Biochemist: The target is a glutaredoxin domain-containing protein from Nitrospinota. Where on it does our 78-residue minibinder sit?

Target: MTINIEILTKKDCCLCDDAKAIVERVLPDYHATLTLTDIESDPVLFESYKKRIPVVRINGEESFVYKTHETTLRKKLDKLV

Starting binder: SDDKKELKRIYKQLLKQKKKLEKKLKKAGGDKKDYIEKLLKALKGDLMEAEEQMDDPDPEILEELKKMRKKVRKVLNA

Folding the sequences together gives this model.
């Protein structure tokens, strides 16, 4: 029932901040949780994603890379309700 | 539809601009390099979403591509 949104992120990442802002604006309209995953917390994660962030996952499925588009995000979440 | 045709046209324009921006990145240094790298990532994000929506685009993606085209033109002309 609960939608899980995860953002792979790091410090000092303007695109990551933009994605977070959009997700936080959308989140209250759904039964959804947000998890921020710091890629700097795990060397394997960092090497895999250091040039490919932010990544936004919805229920484990990669939905956006680099930019999050609000209307598309809402459309994807609406399909899960 | 007109939106699908327009999206394809702008998408092709942005692919050409991406190549030019990549060349500019190779010659850039300092703060300009950081800005171009950020812009290239944002451009890649818009292109990836446009590819996914190509057959039935939302108006938002078309507007985002138009905004990106303007931003990249400013950088290439600077």
């Amino acid at each position: 029932m609960t939608i899980n949104i995860e953002i792979l992120t790091k410090k000092d990442c303007c695109l990551c901040d933009d994605a977070k802002a959009i997700v936080e604006r959308v989140l209250p309209d759904y039964h959804a949780t947000l998890t921020l995953t710091d890629i700097e917390s795990d060397p394997v994660l960092f090497e895999s994603y250091k040039k490919r962030i932010p990544v936004v996952r919805i229920n484990g499925e990669e939905s956006f890379v680099y930019k999050t588009h609000e209307t598309t995000l809402r459309k994807k979440l609406d399909k899960l309700v | 539809s007109d939106d699908k045709k327009e999206l394809k046209r702008i998408y092709k324009q942005l692919l050409k601009q991406k190549k030019k921006l990549e060349k500019k990145l190779k010659k850039a240094g300092g703060d300009k390099k950081d800005y171009i790298e950020k812009l290239l990532k944002a451009l890649k994000g818009d292109l990836m979403e446009a590819e996914e929506q190509m057959d039935d685009p939302d108006p938002e993606i078309l507007e985002e591509l138009k905004k990106m085209r303007k931003k990249v033109r400013k950088v290439l002309n600077a």

Structural biologist: Its second and third helices meet target C14, L15 and the stretch around S63 to K75. All structures and outcomes here are computed rather than measured, with each swap judged by how a model rates the interface.

Biochemist: Each round changes the best binder so far, the parent sequence. What about D46W, E49D and E60L?

Structural biologist: Predicted binding is far weaker, with no reliable placement on the target. Binder D46 had a salt bridge to target K67 and a hydrogen bond to H69, E49 lay against target H69 and T72, and E60 hydrogen-bonded to T71. Tryptophan and leucine cannot replace those acidic groups, and aspartate has less reach.

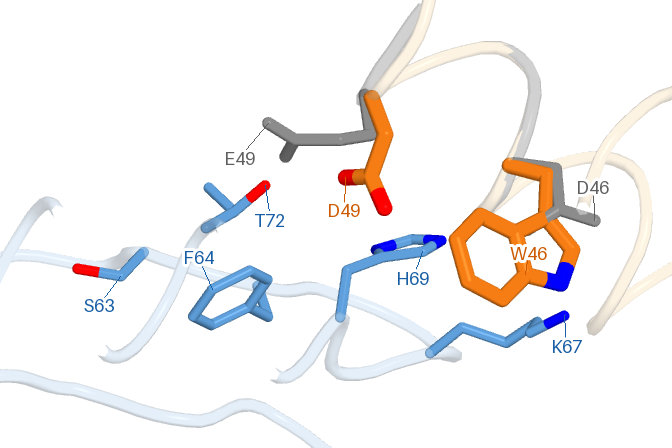
D46W and E49D laid onto the parent's pose near target K67, H69 and T72, with old side chains gray, new ones orange and target residues blue. The close-ups each come from a single predicted structure, whose polar contacts are dashed; the discussion ignores those that don't recur across predictions.

Biochemist: And L15K, D31E and E64D?

Structural biologist: The modelled interface deteriorates. Binder positions 15 and 31 make no consistent target contact. Shortening E64 loses its salt bridge to target K67 and leaves it only grazing H69, a possible cause.

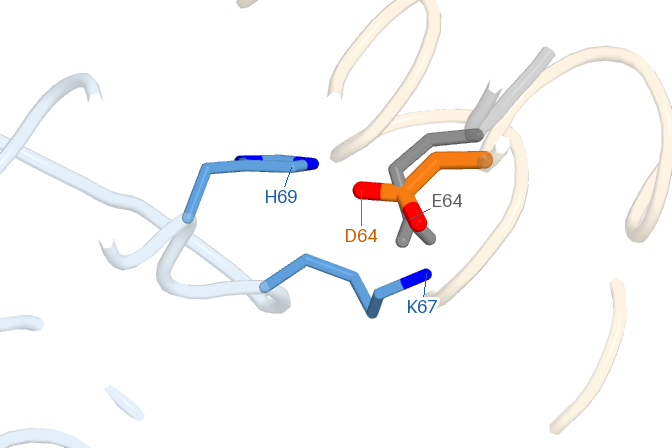
E64D beside target K67 and H69.

Biochemist: What do M48R and E52M do?

Structural biologist: They come out ahead in the prediction and enter the parent sequence. Methionine 48 rested on target V65. Arginine lies along both F64 and V65 and hydrogen-bonds to the S63 backbone, which may outweigh approaching the target's positive R52. Binder position 52 gives up a faint contact with target K76, while E60 gains a hydrogen bond to T72.

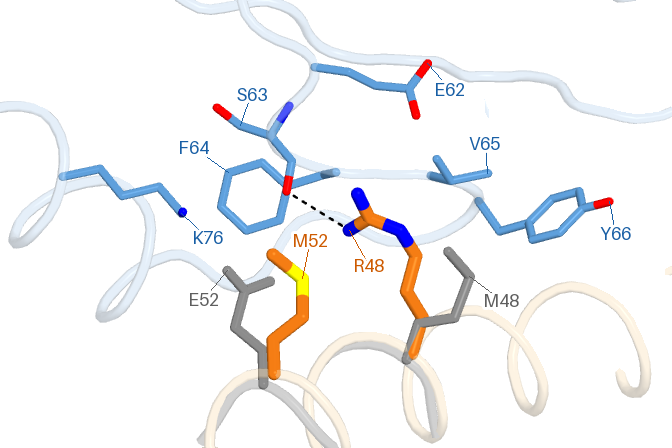
M48R and E52M with target E62 to Y66 and K76.

Biochemist: How about K38Y, K44M and L76I?

Structural biologist: Predicted binding is stronger, so all three carry forward. Tyrosine 38 keeps lysine's contacts with target C14 and L15 and adds a hydrogen bond to D18. Methionine 44 offers target Y66 an uncharged neighbour, and binder position 76 stays off the interface. Binder E49 also gains a hydrogen bond to target T72, though E60 loses some contacts. No swap can take sole credit.

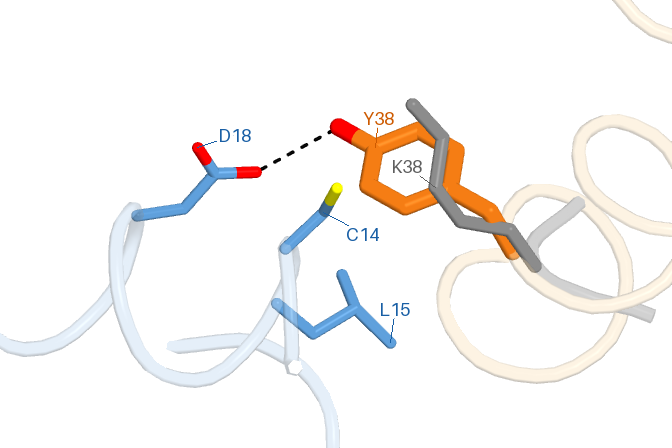
K38Y beside target C14, L15 and D18.

Biochemist: S1N and K33R?

Structural biologist: The prediction is essentially unchanged, and the parent sequence stays. Neither the binder's first residue nor position 33 engages the target, before or after.

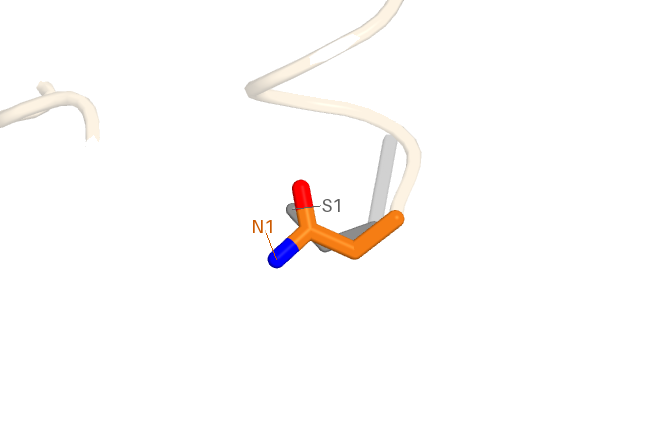
S1N, with no target residue close enough to draw.

Biochemist: What happens with L43N, E64A and M68I?

Structural biologist: That binder is predicted to bind worse. Alanine 64 drops what are by now only faint contacts, and position 68 still just brushes target K67. Binder Q53 loses its hydrogen bond to target T72, and I61 leaves H69. Position 43 has no regular target partner, so polar asparagine may instead disturb the binder's own packing.

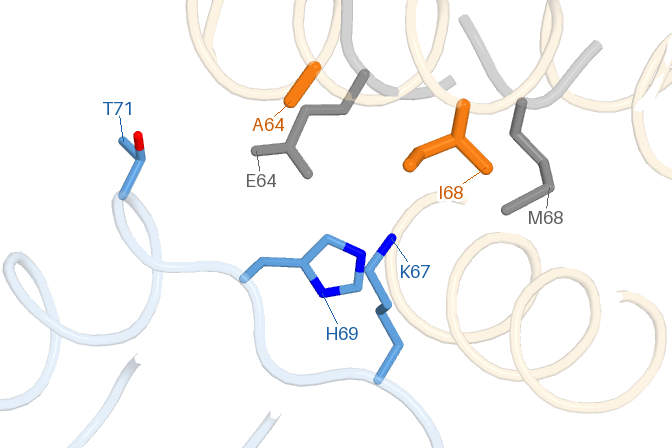
E64A and M68I near target K67, H69 and T71.

Biochemist: Y38F, D46G and E49P?

Structural biologist: The binder is much less likely to bind, by the model, which cannot place it reliably. Phenylalanine lacks the hydroxyl that reached target D18, glycine cannot pair with K67, and proline removes the hydrogen bond to T72. Glycine and proline may also destabilize the binder's second helix.

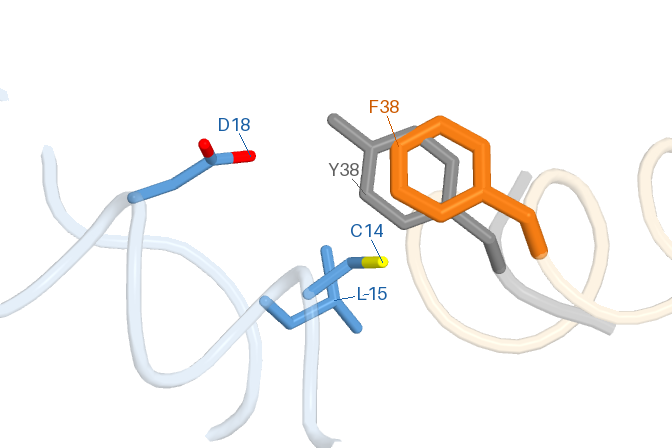
Y38F with target C14, L15 and D18.

Biochemist: Then Y38V, G45A and D58H?

Structural biologist: They come out behind in the prediction. The smaller valine keeps target L15 but loses C14 and D18. Alanine 45 meets target K67, and histidine 58 trades the K75 salt bridge for contact with T71. Binder R48 also leaves target S63 to V65, and new polar contacts from E60 and E64 apparently do not compensate.

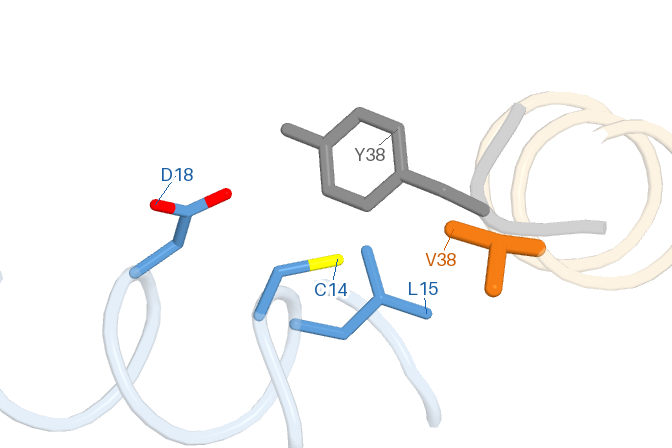
Y38V near target C14, L15 and D18.

Biochemist: What about E64D with K70R and V72S?

Structural biologist: Predicted binding is weaker. Aspartate 64 settles against target H69, which glutamate only skimmed, but binder E49 loses its hydrogen bond to T72. Binder positions 70 and 72 remain off the interface, so the cause is unclear.

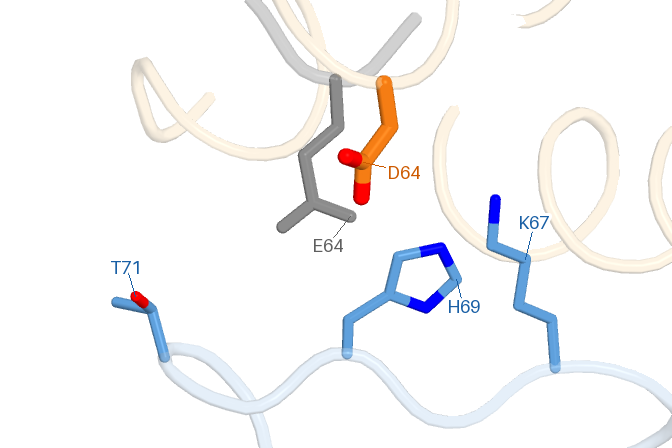
E64D near target K67, H69 and T71.

Biochemist: R48K and E49D both keep their charges. How do they fare?

Structural biologist: The modelled interface deteriorates sharply, leaving no dependable arrangement. Lysine lacks the broad, flat group arginine offered to target S63 to V65, and aspartate may fall short of H69 and T72. Charge alone seems insufficient at one or both positions.

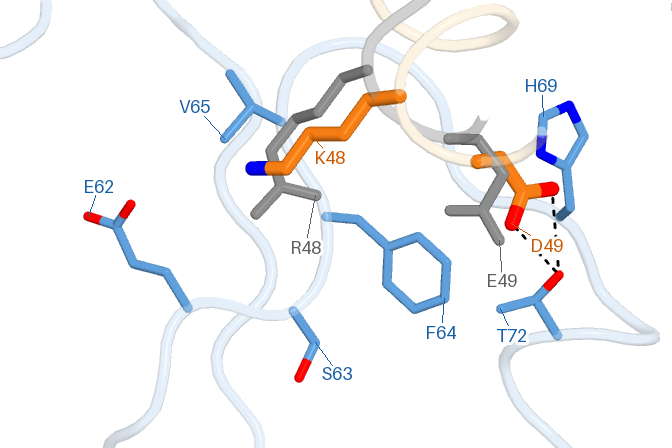
R48K and E49D with target E62 to V65, H69 and T72.

Biochemist: M44W, R48L and E64M?

Structural biologist: They are predicted to bind far worse. Tryptophan 44 reaches target V65 as well as Y66, but leucine 48 loses arginine's hold on S63 to V65. Methionine 64 finds no lasting partner, and binder I61 leaves target H69. Extra hydrophobic bulk seems a poor substitute for that backbone hydrogen bond.

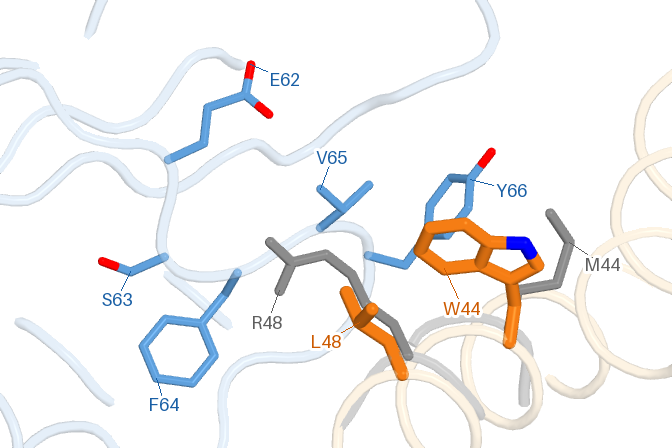
M44W and R48L beside target E62 to Y66.

Biochemist: And D46S, E49N and D58N?

Structural biologist: Predicted binding is much weaker, and the binder's position becomes uncertain. All three stay polar but lose their charge, ruling out the salt bridges from position 46 to target K67 and from 58 to K75. Asparagine 49 also has less reach toward target T72.

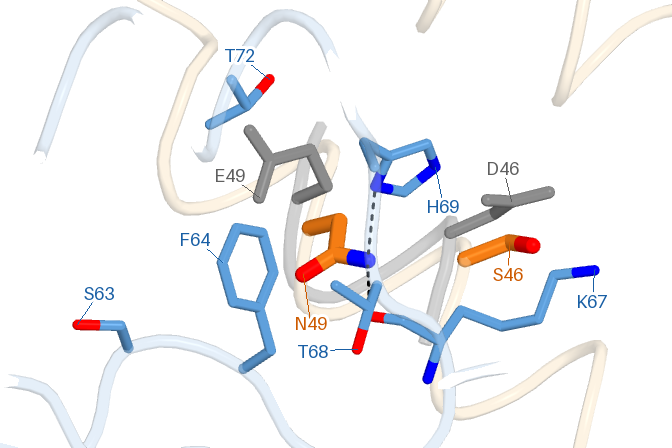
D46S and E49N near target K67, H69 and T72.

Biochemist: K41Q, E49D and M68R?

Structural biologist: They fall far behind in the prediction, again without a trustworthy placement. Binder K41 lay across target L15 and Y66, and arginine 68 might repel target K67. Every variant changing E49 has lost its placement, which points to that glutamate, though it never changes alone.

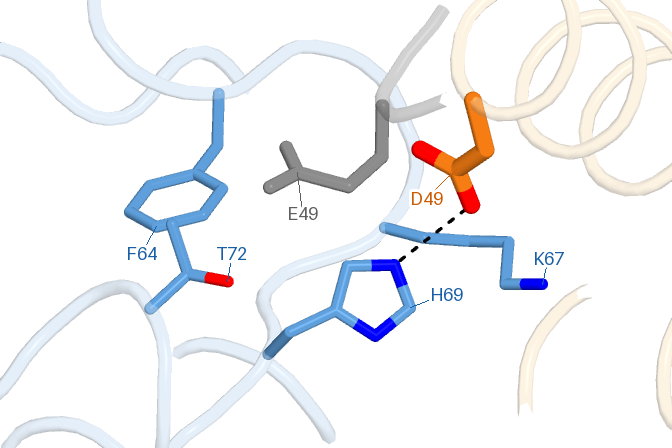
E49D with target F64, K67, H69 and T72.

Biochemist: What do I10L, L14G and E64A give?

Structural biologist: The modelled interface improves, and this becomes the parent sequence. Positions 10 and 14, in the binder's first helix, make no regular target contact, and alanine 64 only grazes target H69. Binder A42 now meets target K67 and E60 regains H69, while E49 lets go of T72 and D46 loses close packing with K67 but keeps the salt bridge. These shifts do not clearly explain the gain, and E64A also appeared in a losing round.

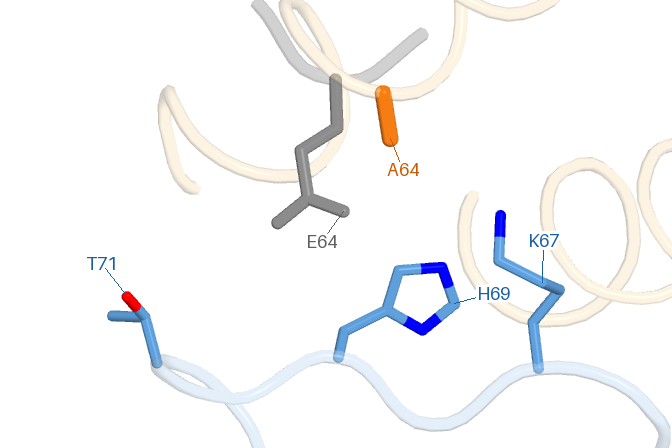
E64A near target K67, H69 and T71.

Biochemist: K12R, V75A and A78D?

Structural biologist: Predicted binding holds about level, so they are not kept. These positions, in the binder's first helix and at its far end, have no stable target contact in either version.

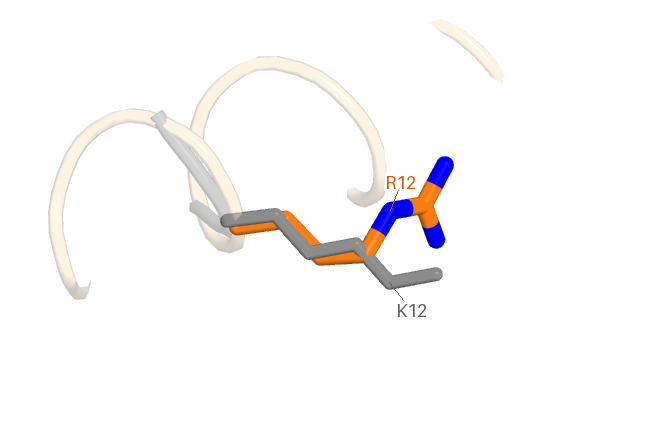
K12R, with no target residue near enough to show.

Biochemist: And L15K, K23R and K74R?

Structural biologist: The model sees little difference, and the parent sequence stands. All three binder positions stay off the interface. L15K's tolerance here suggests it was not the problem in round two.

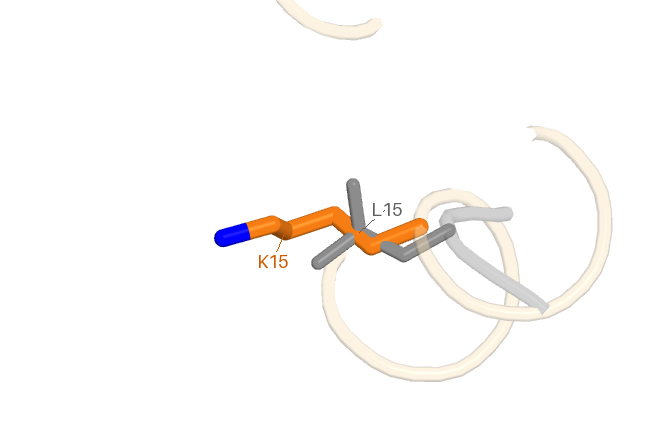
L15K, with no target residue within drawing range.

Biochemist: Which design is best overall?

Structural biologist: The one from round fourteen, carrying I10L, L14G, K38Y, K44M, M48R, E52M, E64A and L76I. Its interface is confidently modelled, and it is predicted to bind far better than the start.

Final binder: SDDKKELKRLYKQGLKQKKKLEKKLKKAGGDKKDYIEYLLKALMGDLREAEMQMDDPDPEILEALKKMRKKVRKVINA

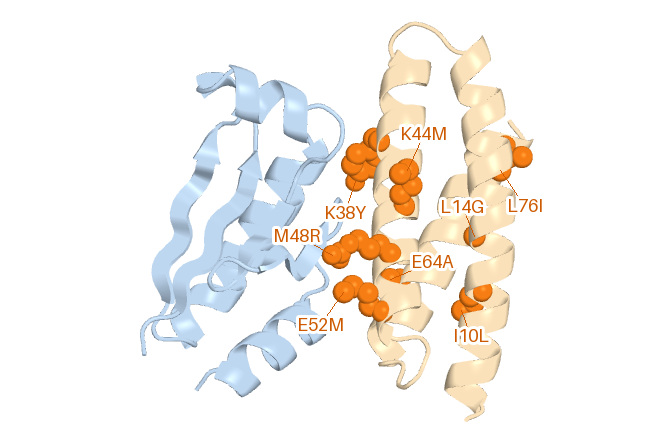
The final complex, with the target pale blue, the binder pale orange and side chains that differ from the start as orange spheres.

Biochemist: So what does this target want from a binder?

Structural biologist: The predictions favor tyrosine at binder position 38, covering target C14 and L15 and bonding to D18, with long side chains at 41 and 44 against Y66. They favor arginine at 48 along target S63 to V65, and aspartates at 46 and 58 for target K67 and K75. Around target H69 to T72, they favor glutamates at 49 and 60, supported by binder Q53 and I61.

They disfavor shortening E49, stripping those acidic groups, replacing R48, or putting glycine and proline into that stretch of the second helix. Since the swaps come in groups, each single-position preference remains an inference.